The target is a bacterial acylphosphatase: MVIRRRVVISGLVQGVAFRWYTRSKARELGLLGWVRNLANGRVEATFEGEEQNVYKMIEWCRRGPSHSRVEDLKIYEESPTGEFSDFEIRHTGGTLW

The starting antibody Fv has a heavy chain (HC) and a light chain (LC), each numbered sequentially: VH: EVQLVESGGGLVQPGGSLRLSCAASGFNIFYYYIHWVRQAPGKGLEWVASILPLMDETSYADSVKGRFTISADTSKNTAYLQMNSLRAEDTAVYYCAREPPFFITITAGYFVEYWGQGTLVTVSS VL: DIQMTQSPSSLSASVGDRVTITCRASQSVYGNRLAWYQQKPGKAPKLLIYSASKLQSGVPSRFSGSRSGTDFTLTISSLQPEDFATYYCQQDYRPGILTFGQGTKVELK

Backbone model:
Amino acid sequence: MVIRRRVVISGLVQGVAFRWYTRSKARELGLLGWVRNLANGRVEATFEGEEQNVYKMIEWCRRGPSHSRVEDLKIYEESPTGEFSDFEIRHTGGTLW
Amino acid sequence: EVQLVESGGGLVQPGGSLRLSCAASGFNIFYYYIHWVRQAPGKGLEWVASILPLMDETSYADSVKGRFTISADTSKNTAYLQMNSLRAEDTAVYYCAREPPFFITITAGYFVEYWGQGTLVTVSS
Amino acid sequence: DIQMTQSPSSLSASVGDRVTITCRASQSVYGNRLAWYQQKPGKAPKLLIYSASKLQSGVPSRFSGSRSGTDFTLTISSLQPEDFATYYCQQDYRPGILTFGQGTKVELK
Repeated sequence: MVIRRRVVISGLVQGVAFRWYTRSKARELGLLGWVRNLANGRVEATFEGEEQNVYKMIEWCRRGPSHSRVEDLKIYEESPTGEFSDFEIRHTGGTLW
Repeated sequence: EVQLVESGGGLVQPGGSLRLSCAASGFNIFYYYIHWVRQAPGKGLEWVASILPLMDETSYADSVKGRFTISADTSKNTAYLQMNSLRAEDTAVYYCAREPPFFITITAGYFVEYWGQGTLVTVSS
Repeated sequence: DIQMTQSPSSLSASVGDRVTITCRASQSVYGNRLAWYQQKPGKAPKLLIYSASKLQSGVPSRFSGSRSGTDFTLTISSLQPEDFATYYCQQDYRPGILTFGQGTKVELK
């Protein structure tokens, strides 16, 4: 089953190559979407793909790559759209919603 | 509605073996960390092992590595602890425990939310 | 490898007393990754507090948790008869690994 989740990750998560590791892992898991820094110091990502692989990706994000410290992870359910052809790093986003 | 029911405890001689079962209901164990935590009579809590079937990952306390094996049968929604080469110091109540769901809004920490009632293992000649 | 040291190992108190239990980590801990559990004789432990200070659903507000550096504190603001129990702190150092303190027994004076 294809699902889509948006996650917002808090802690020591910027300046530690978090986005690069996220893209690498997402591509390994066959997931589509994007990851970006937020101006408030958080990281935001969207993962679309096979349900079990999206859940693996979320646990990976919760653990975080070396030198990161994930303190909180918020998960938002979204409807899959099929809009993505790859997993990309996006430019830093503005203020949170 | 979340329940964990341990079974398989009993009296066993040193060097013997037992298999503990943790029958889960109200959730699918494939998506959750399941832990075994033991408590020797009159003593504190000691973490023993964990499994996350989704990630195909297991972990063991140094005191049990090489002797104990944690596994899961998702078709039966049951986790197991195979205990071999049992010693007197393995005498304890063994609890099965579950973490909160990590695939919903979560904190970063690892802790247990639900506990079973425990099953007693006595290793004695 | 993180060691968790609880103090005191036991204490005697009266109903209505303010009780404070401390759990110290042997090295710096990332975030507020500490949980507190209550265990009554013959029963399984029960989660009280997670993330150092967040109260589990259904736990009375007289329980609170805090952190100062490597010291984590459980406070019972006004001890009730049902609060006589053993309390454990728990830290996670690595995914899937839990480390418990030795426990603190709270007894009726």

All structures and binding outcomes described here come from computation rather than experiment.

In trial 1, LC P95N in CDR-L3 is predicted to be helpful. Proline packs against target Arg63, whereas asparagine only grazes it, so the contacts do not explain the gain. The mutation enters the parent sequence, the best design so far.

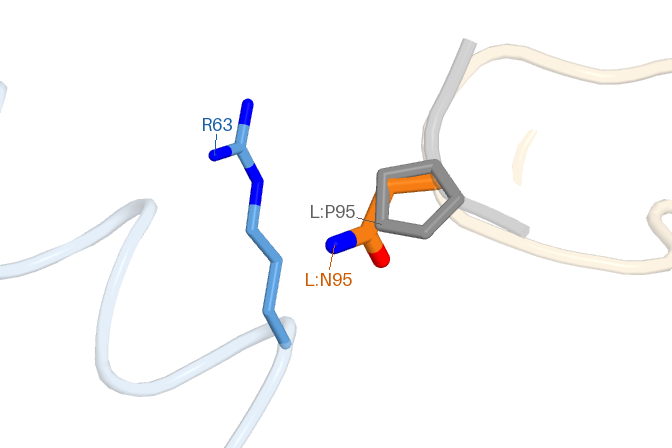
LC P95N near target Arg63, with the old side chain gray, the new one orange and target residues blue. These views use one predicted model apiece and draw its polar contacts as dashes; the discussion ignores those that don't recur across predictions.

Trial 2, HC Y110A in CDR-H3, has a negative predicted effect and is discarded. The tyrosine hydrogen-bonds to target Glu59 and packs against target Arg62. Alanine does neither, and a new contact between HC Leu52 and Glu59 apparently fails to compensate.

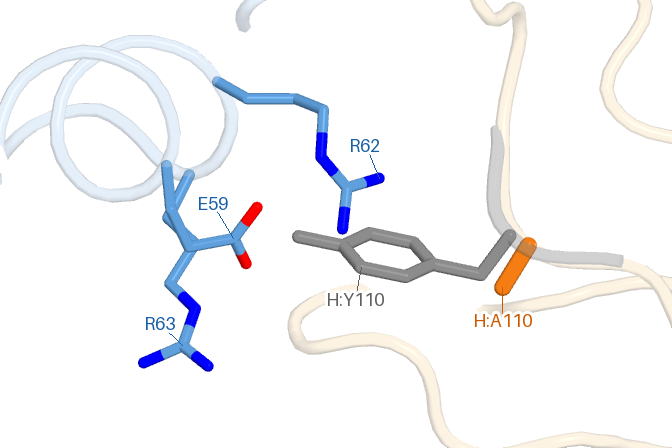
HC Y110A with target Glu59, Arg62 and Arg63.

Trial 3 combines HC I106T/LC R94Y, in CDR-H3 and CDR-L3, and is predicted to be helpful. Where isoleucine only brushes the target, threonine forms a backbone-to-backbone hydrogen bond with target Leu73, in a strand. LC position 94, previously without stable contact, now packs against target Arg69, while HC Met55 leaves target Lys56. Either mutation could be responsible, and both are kept.

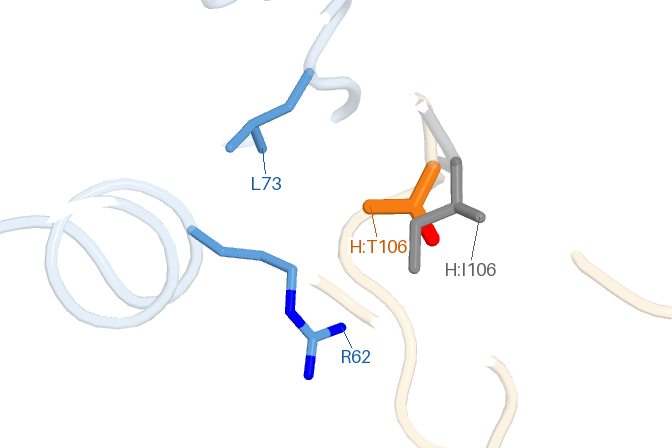
HC I106T with target Arg62 and Leu73.

For trial 4, HC Y110S/LC Y30S, the predicted effect is positive. Neither serine keeps its tyrosine's contacts: target Glu59 and Arg62 for HC position 110, and target Arg69 for LC position 30 in CDR-L1. However, LC Asn95 now hydrogen-bonds to Glu59 and packs against target Arg63. This substitute partner may explain the contrast with trial 2, although the second mutation and the parent sequence also differ. Both serines are carried forward.

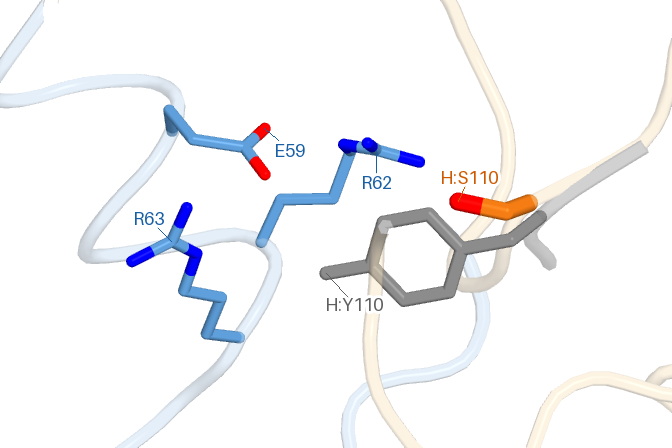
HC Y110S with target Glu59, Arg62 and Arg63.

In trial 5, HC F30L/F103L is predicted to be very harmful and is dropped. The phenylalanines, in CDR-H1 and CDR-H3, rest against Gln52 and Tyr55 of the target helix, respectively. With leucines, no reliable complex emerges. Flat rings may cover this surface better than branched side chains, though neither position is tested alone.

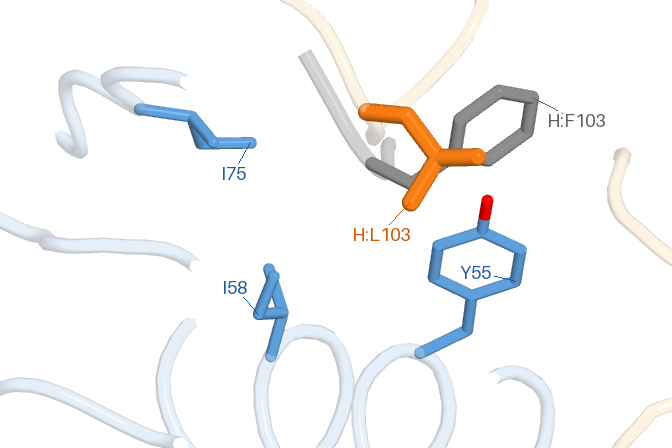
HC F103L with target Tyr55, Ile58 and Ile75.

Trial 6, HC I104V/T106D in CDR-H3, has a strongly negative predicted effect and is rejected. Valine, like isoleucine, just skims target Ile75. Aspartate loses the backbone bond to target Leu73, and neighboring HC Thr105 loses its hold on target Lys74 and Ile75. A negative charge near target Asp72 may disturb the loop's alignment with the strand.

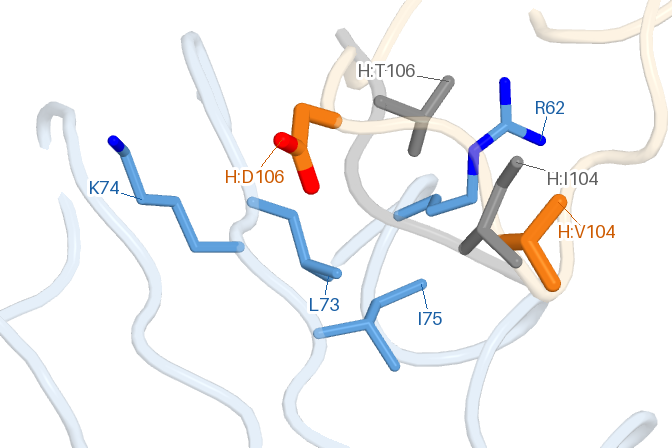
HC T106D/I104V with target Arg62, Leu73, Lys74 and Ile75.

HC E57Y/T107I, in trial 7, is predicted to be very harmful and is not retained. In CDR-H2, tyrosine replaces a salt bridge to target Arg63 with packing alone, and HC Tyr33 also loses its hydrogen bond to that arginine. Isoleucine preserves the CDR-H3 backbone bond to target Arg62. The lost polar pairing is a plausible cause, though the isoleucine may contribute.

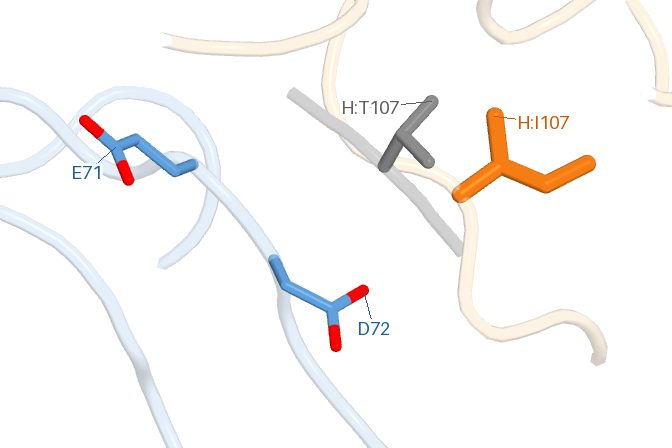
HC T107I with target Glu71 and Asp72.

In trial 8, the predicted effect of HC Y33R in CDR-H1 is strongly negative, leaving the parent sequence unchanged. Tyrosine hydrogen-bonds to both target Glu59 and Arg63. Arginine forms a salt bridge with Glu59 but brings positive charge close to target Arg62 and Arg63, and LC Asn95 loses its contacts. A neutral hydroxyl, able to donate and accept hydrogen bonds, seems better suited to this patch of mixed charge.

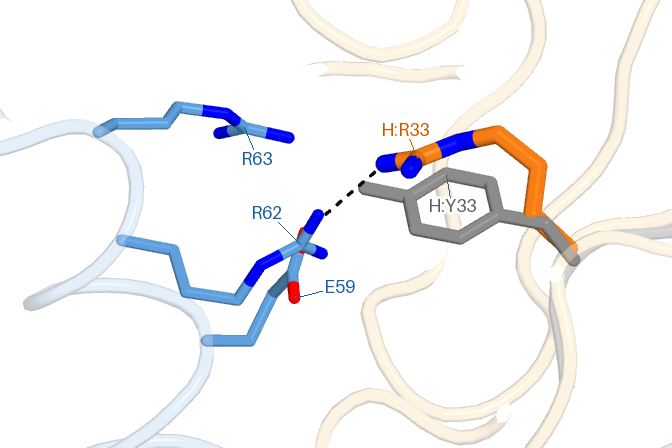
HC Y33R with target Glu59, Arg62 and Arg63.

Trial 9, HC Y31R/E57W, is predicted to be very harmful and is set aside. Arginine in CDR-H1 packs against target Tyr55, as tyrosine did. Tryptophan lies against target Glu59 and Arg63 but gives up the salt bridge, and HC Tyr33 again loses its bond to Arg63. New hydrogen bonds from CDR-L1 to target Glu71 apparently cannot offset the losses.

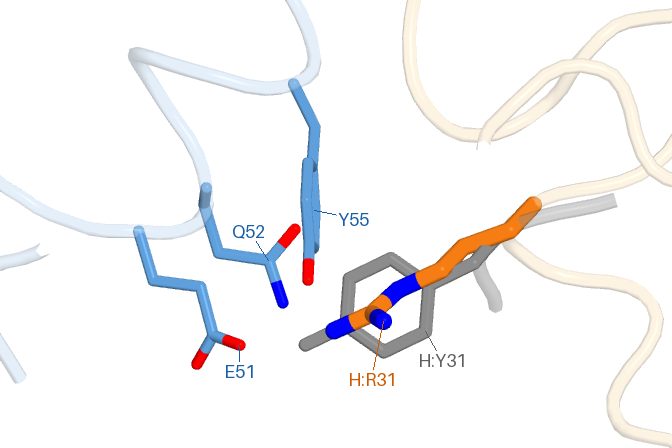
HC Y31R with target Glu51, Gln52 and Tyr55.

For trial 10, HC L52G/L54F in CDR-H2, the predicted effect is strongly negative, and neither mutation is kept. Glycine removes light contacts with target Glu59 and Arg63, while phenylalanine retains leucine's packing against target Gln52, Tyr55 and Lys56. HC Met55 leaves Glu59, and HC Thr107 loses its bond to target Arg62. Added flexibility or added bulk could be shifting the loops.

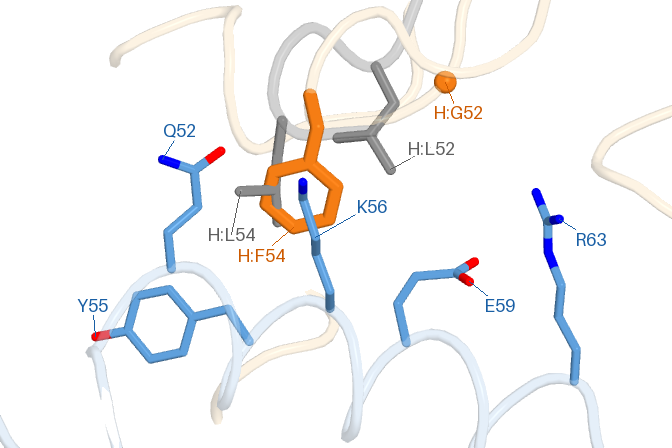
HC L54F/L52G with target Gln52, Tyr55, Lys56, Glu59 and Arg63.

In trial 11, HC Y33E/T107S is predicted to be very harmful and is discarded. Glutamate exchanges the tyrosine's hydrogen bonds for a like charge beside target Glu59, which also loses its bond to LC Asn95. Serine no longer makes the backbone bond to target Arg62. Alongside trial 8, this suggests that HC position 33 tolerates neither charge, although the serine may share the blame.

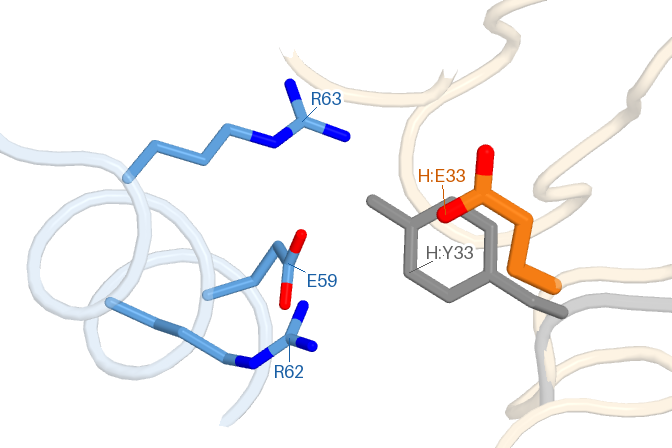
HC Y33E with target Glu59, Arg62 and Arg63.

Trial 12, HC Y31F/F102L, has a strongly negative predicted effect and is dropped. Phenylalanine at position 31 maintains packing against target Tyr55. In CDR-H3, Phe102 spans target Tyr55, Glu59 and Arg62, whereas leucine offers only a backbone bond to Arg62, and HC Gly109 loses its own. Reduced helix coverage is the likelier cause, though the missing hydroxyl may also matter.

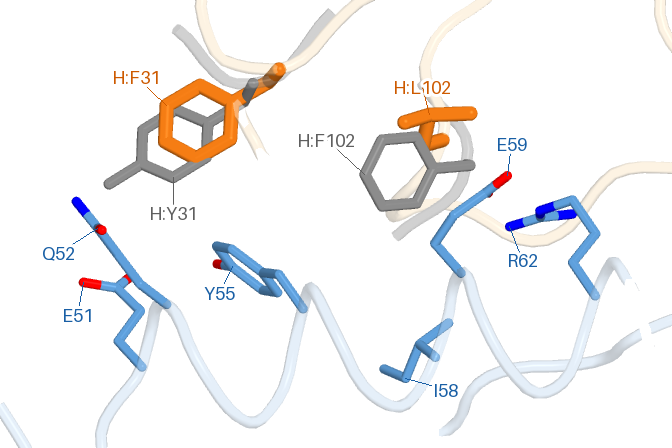
HC F102L/Y31F with target Glu51, Gln52, Tyr55, Ile58, Glu59 and Arg62.

HC E57I/T106L, in trial 13, is predicted to be very harmful and is rejected. Hydrophobic residues replace both the salt-bridge partner of target Arg63 and the threonine whose backbone pairs with target Leu73. The modelled complex is too uncertain to show which change matters more.

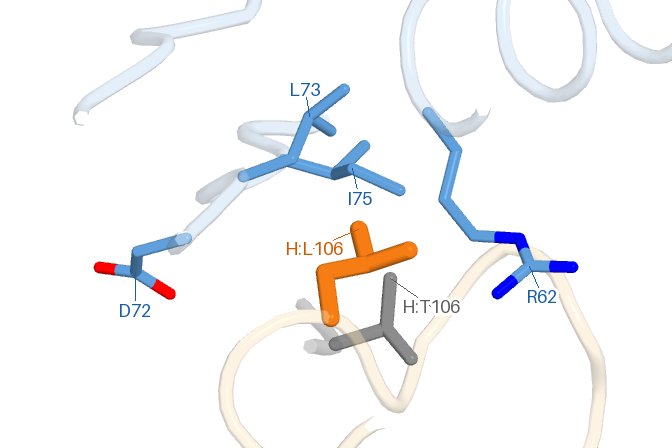
HC T106L with target Arg62, Asp72, Leu73 and Ile75.

In trial 14, HC A108G/LC N95P has a negative predicted effect, so the parent sequence stands. Glycine loses alanine's packing against target Val70 and Glu71 and its backbone bond to Glu71. The backbone bonds of HC Thr106 and Thr107 also disappear, perhaps because CDR-H3 becomes more flexible. The restored proline packs against target Arg62 and Arg63 but cannot hydrogen-bond to target Glu59.

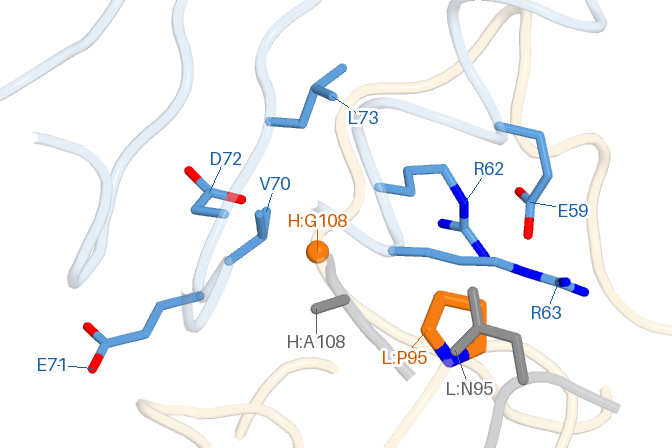
LC N95P/HC A108G with target Glu59, Arg62, Arg63 and Val70 through Leu73.

Trial 15, HC L54M/F103M, is predicted to be very harmful and is not adopted. Both original residues pack against target Tyr55, with the leucine also reaching target Gln52 and Lys56. With methionines, no dependable binding arrangement is found. Their flexible side chains may fit the helix less precisely.

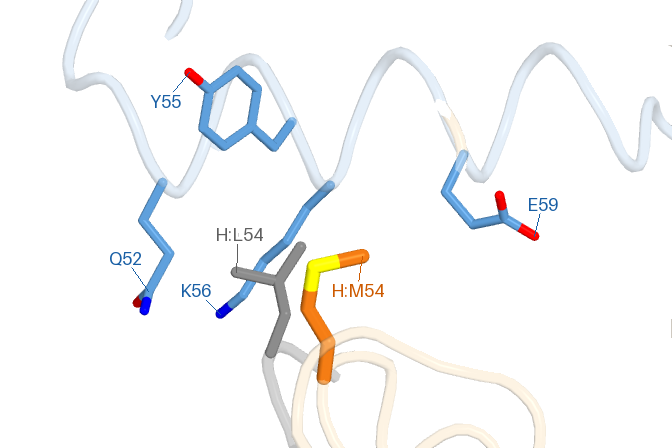
HC L54M with target Gln52, Tyr55, Lys56 and Glu59.

In trial 16, HC T107A is predicted to be harmful and is discarded. The backbone bond to target Arg62 survives, and HC Glu99 gains a salt bridge to that residue, so the contacts do not account for the decline. Threonine may help shape CDR-H3.

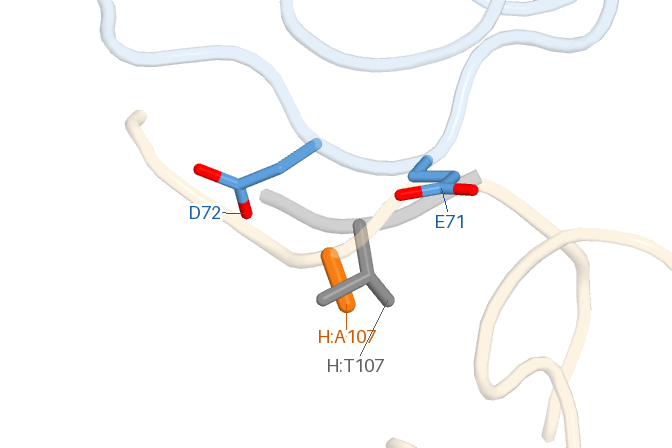
HC T107A with target Glu71 and Asp72.

The best design comes from trial 4 and carries HC I106T/Y110S and LC Y30S/R94Y/P95N. It has a confidently modelled interface and is predicted to bind far better than the start: VH: EVQLVESGGGLVQPGGSLRLSCAASGFNIFYYYIHWVRQAPGKGLEWVASILPLMDETSYADSVKGRFTISADTSKNTAYLQMNSLRAEDTAVYYCAREPPFFITTTAGSFVEYWGQGTLVTVSS VL: DIQMTQSPSSLSASVGDRVTITCRASQSVSGNRLAWYQQKPGKAPKLLIYSASKLQSGVPSRFSGSRSGTDFTLTISSLQPEDFATYYCQQDYYNGILTFGQGTKVELK

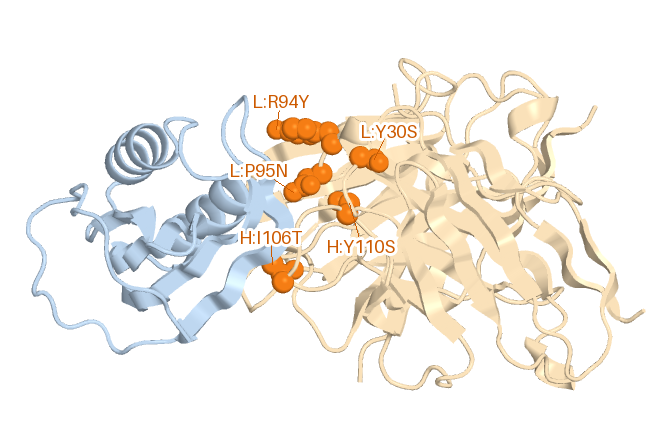
The final complex, with the target pale blue, the binder pale orange and side chains that differ from the start as orange spheres.

Against this target, the predictions favor a binder that covers the helix and pairs with the adjacent strand, although much of the evidence comes from double mutations. Around target Gln52, Tyr55 and Lys56, they favor aromatic rings at HC positions 30, 31, 102 and 103, with leucine at 54. The charged patch of target Glu59, Arg62 and Arg63 suits neutral hydrogen bonding from HC Tyr33 and LC Asn95, plus a salt bridge from HC Glu57. HC position 110 can be small in the design where LC Asn95 engages Glu59.

Along target Val70 to Ile75, the predictions favor the compact HC Thr105, Thr106, Thr107 and Ala108, which support backbone hydrogen bonds to the strand and to target Arg62. They disfavor charge at HC position 33, uncharged replacements for HC Glu57, aliphatic substitutes for the helix-facing phenylalanines, and changes that loosen CDR-H3 from the strand.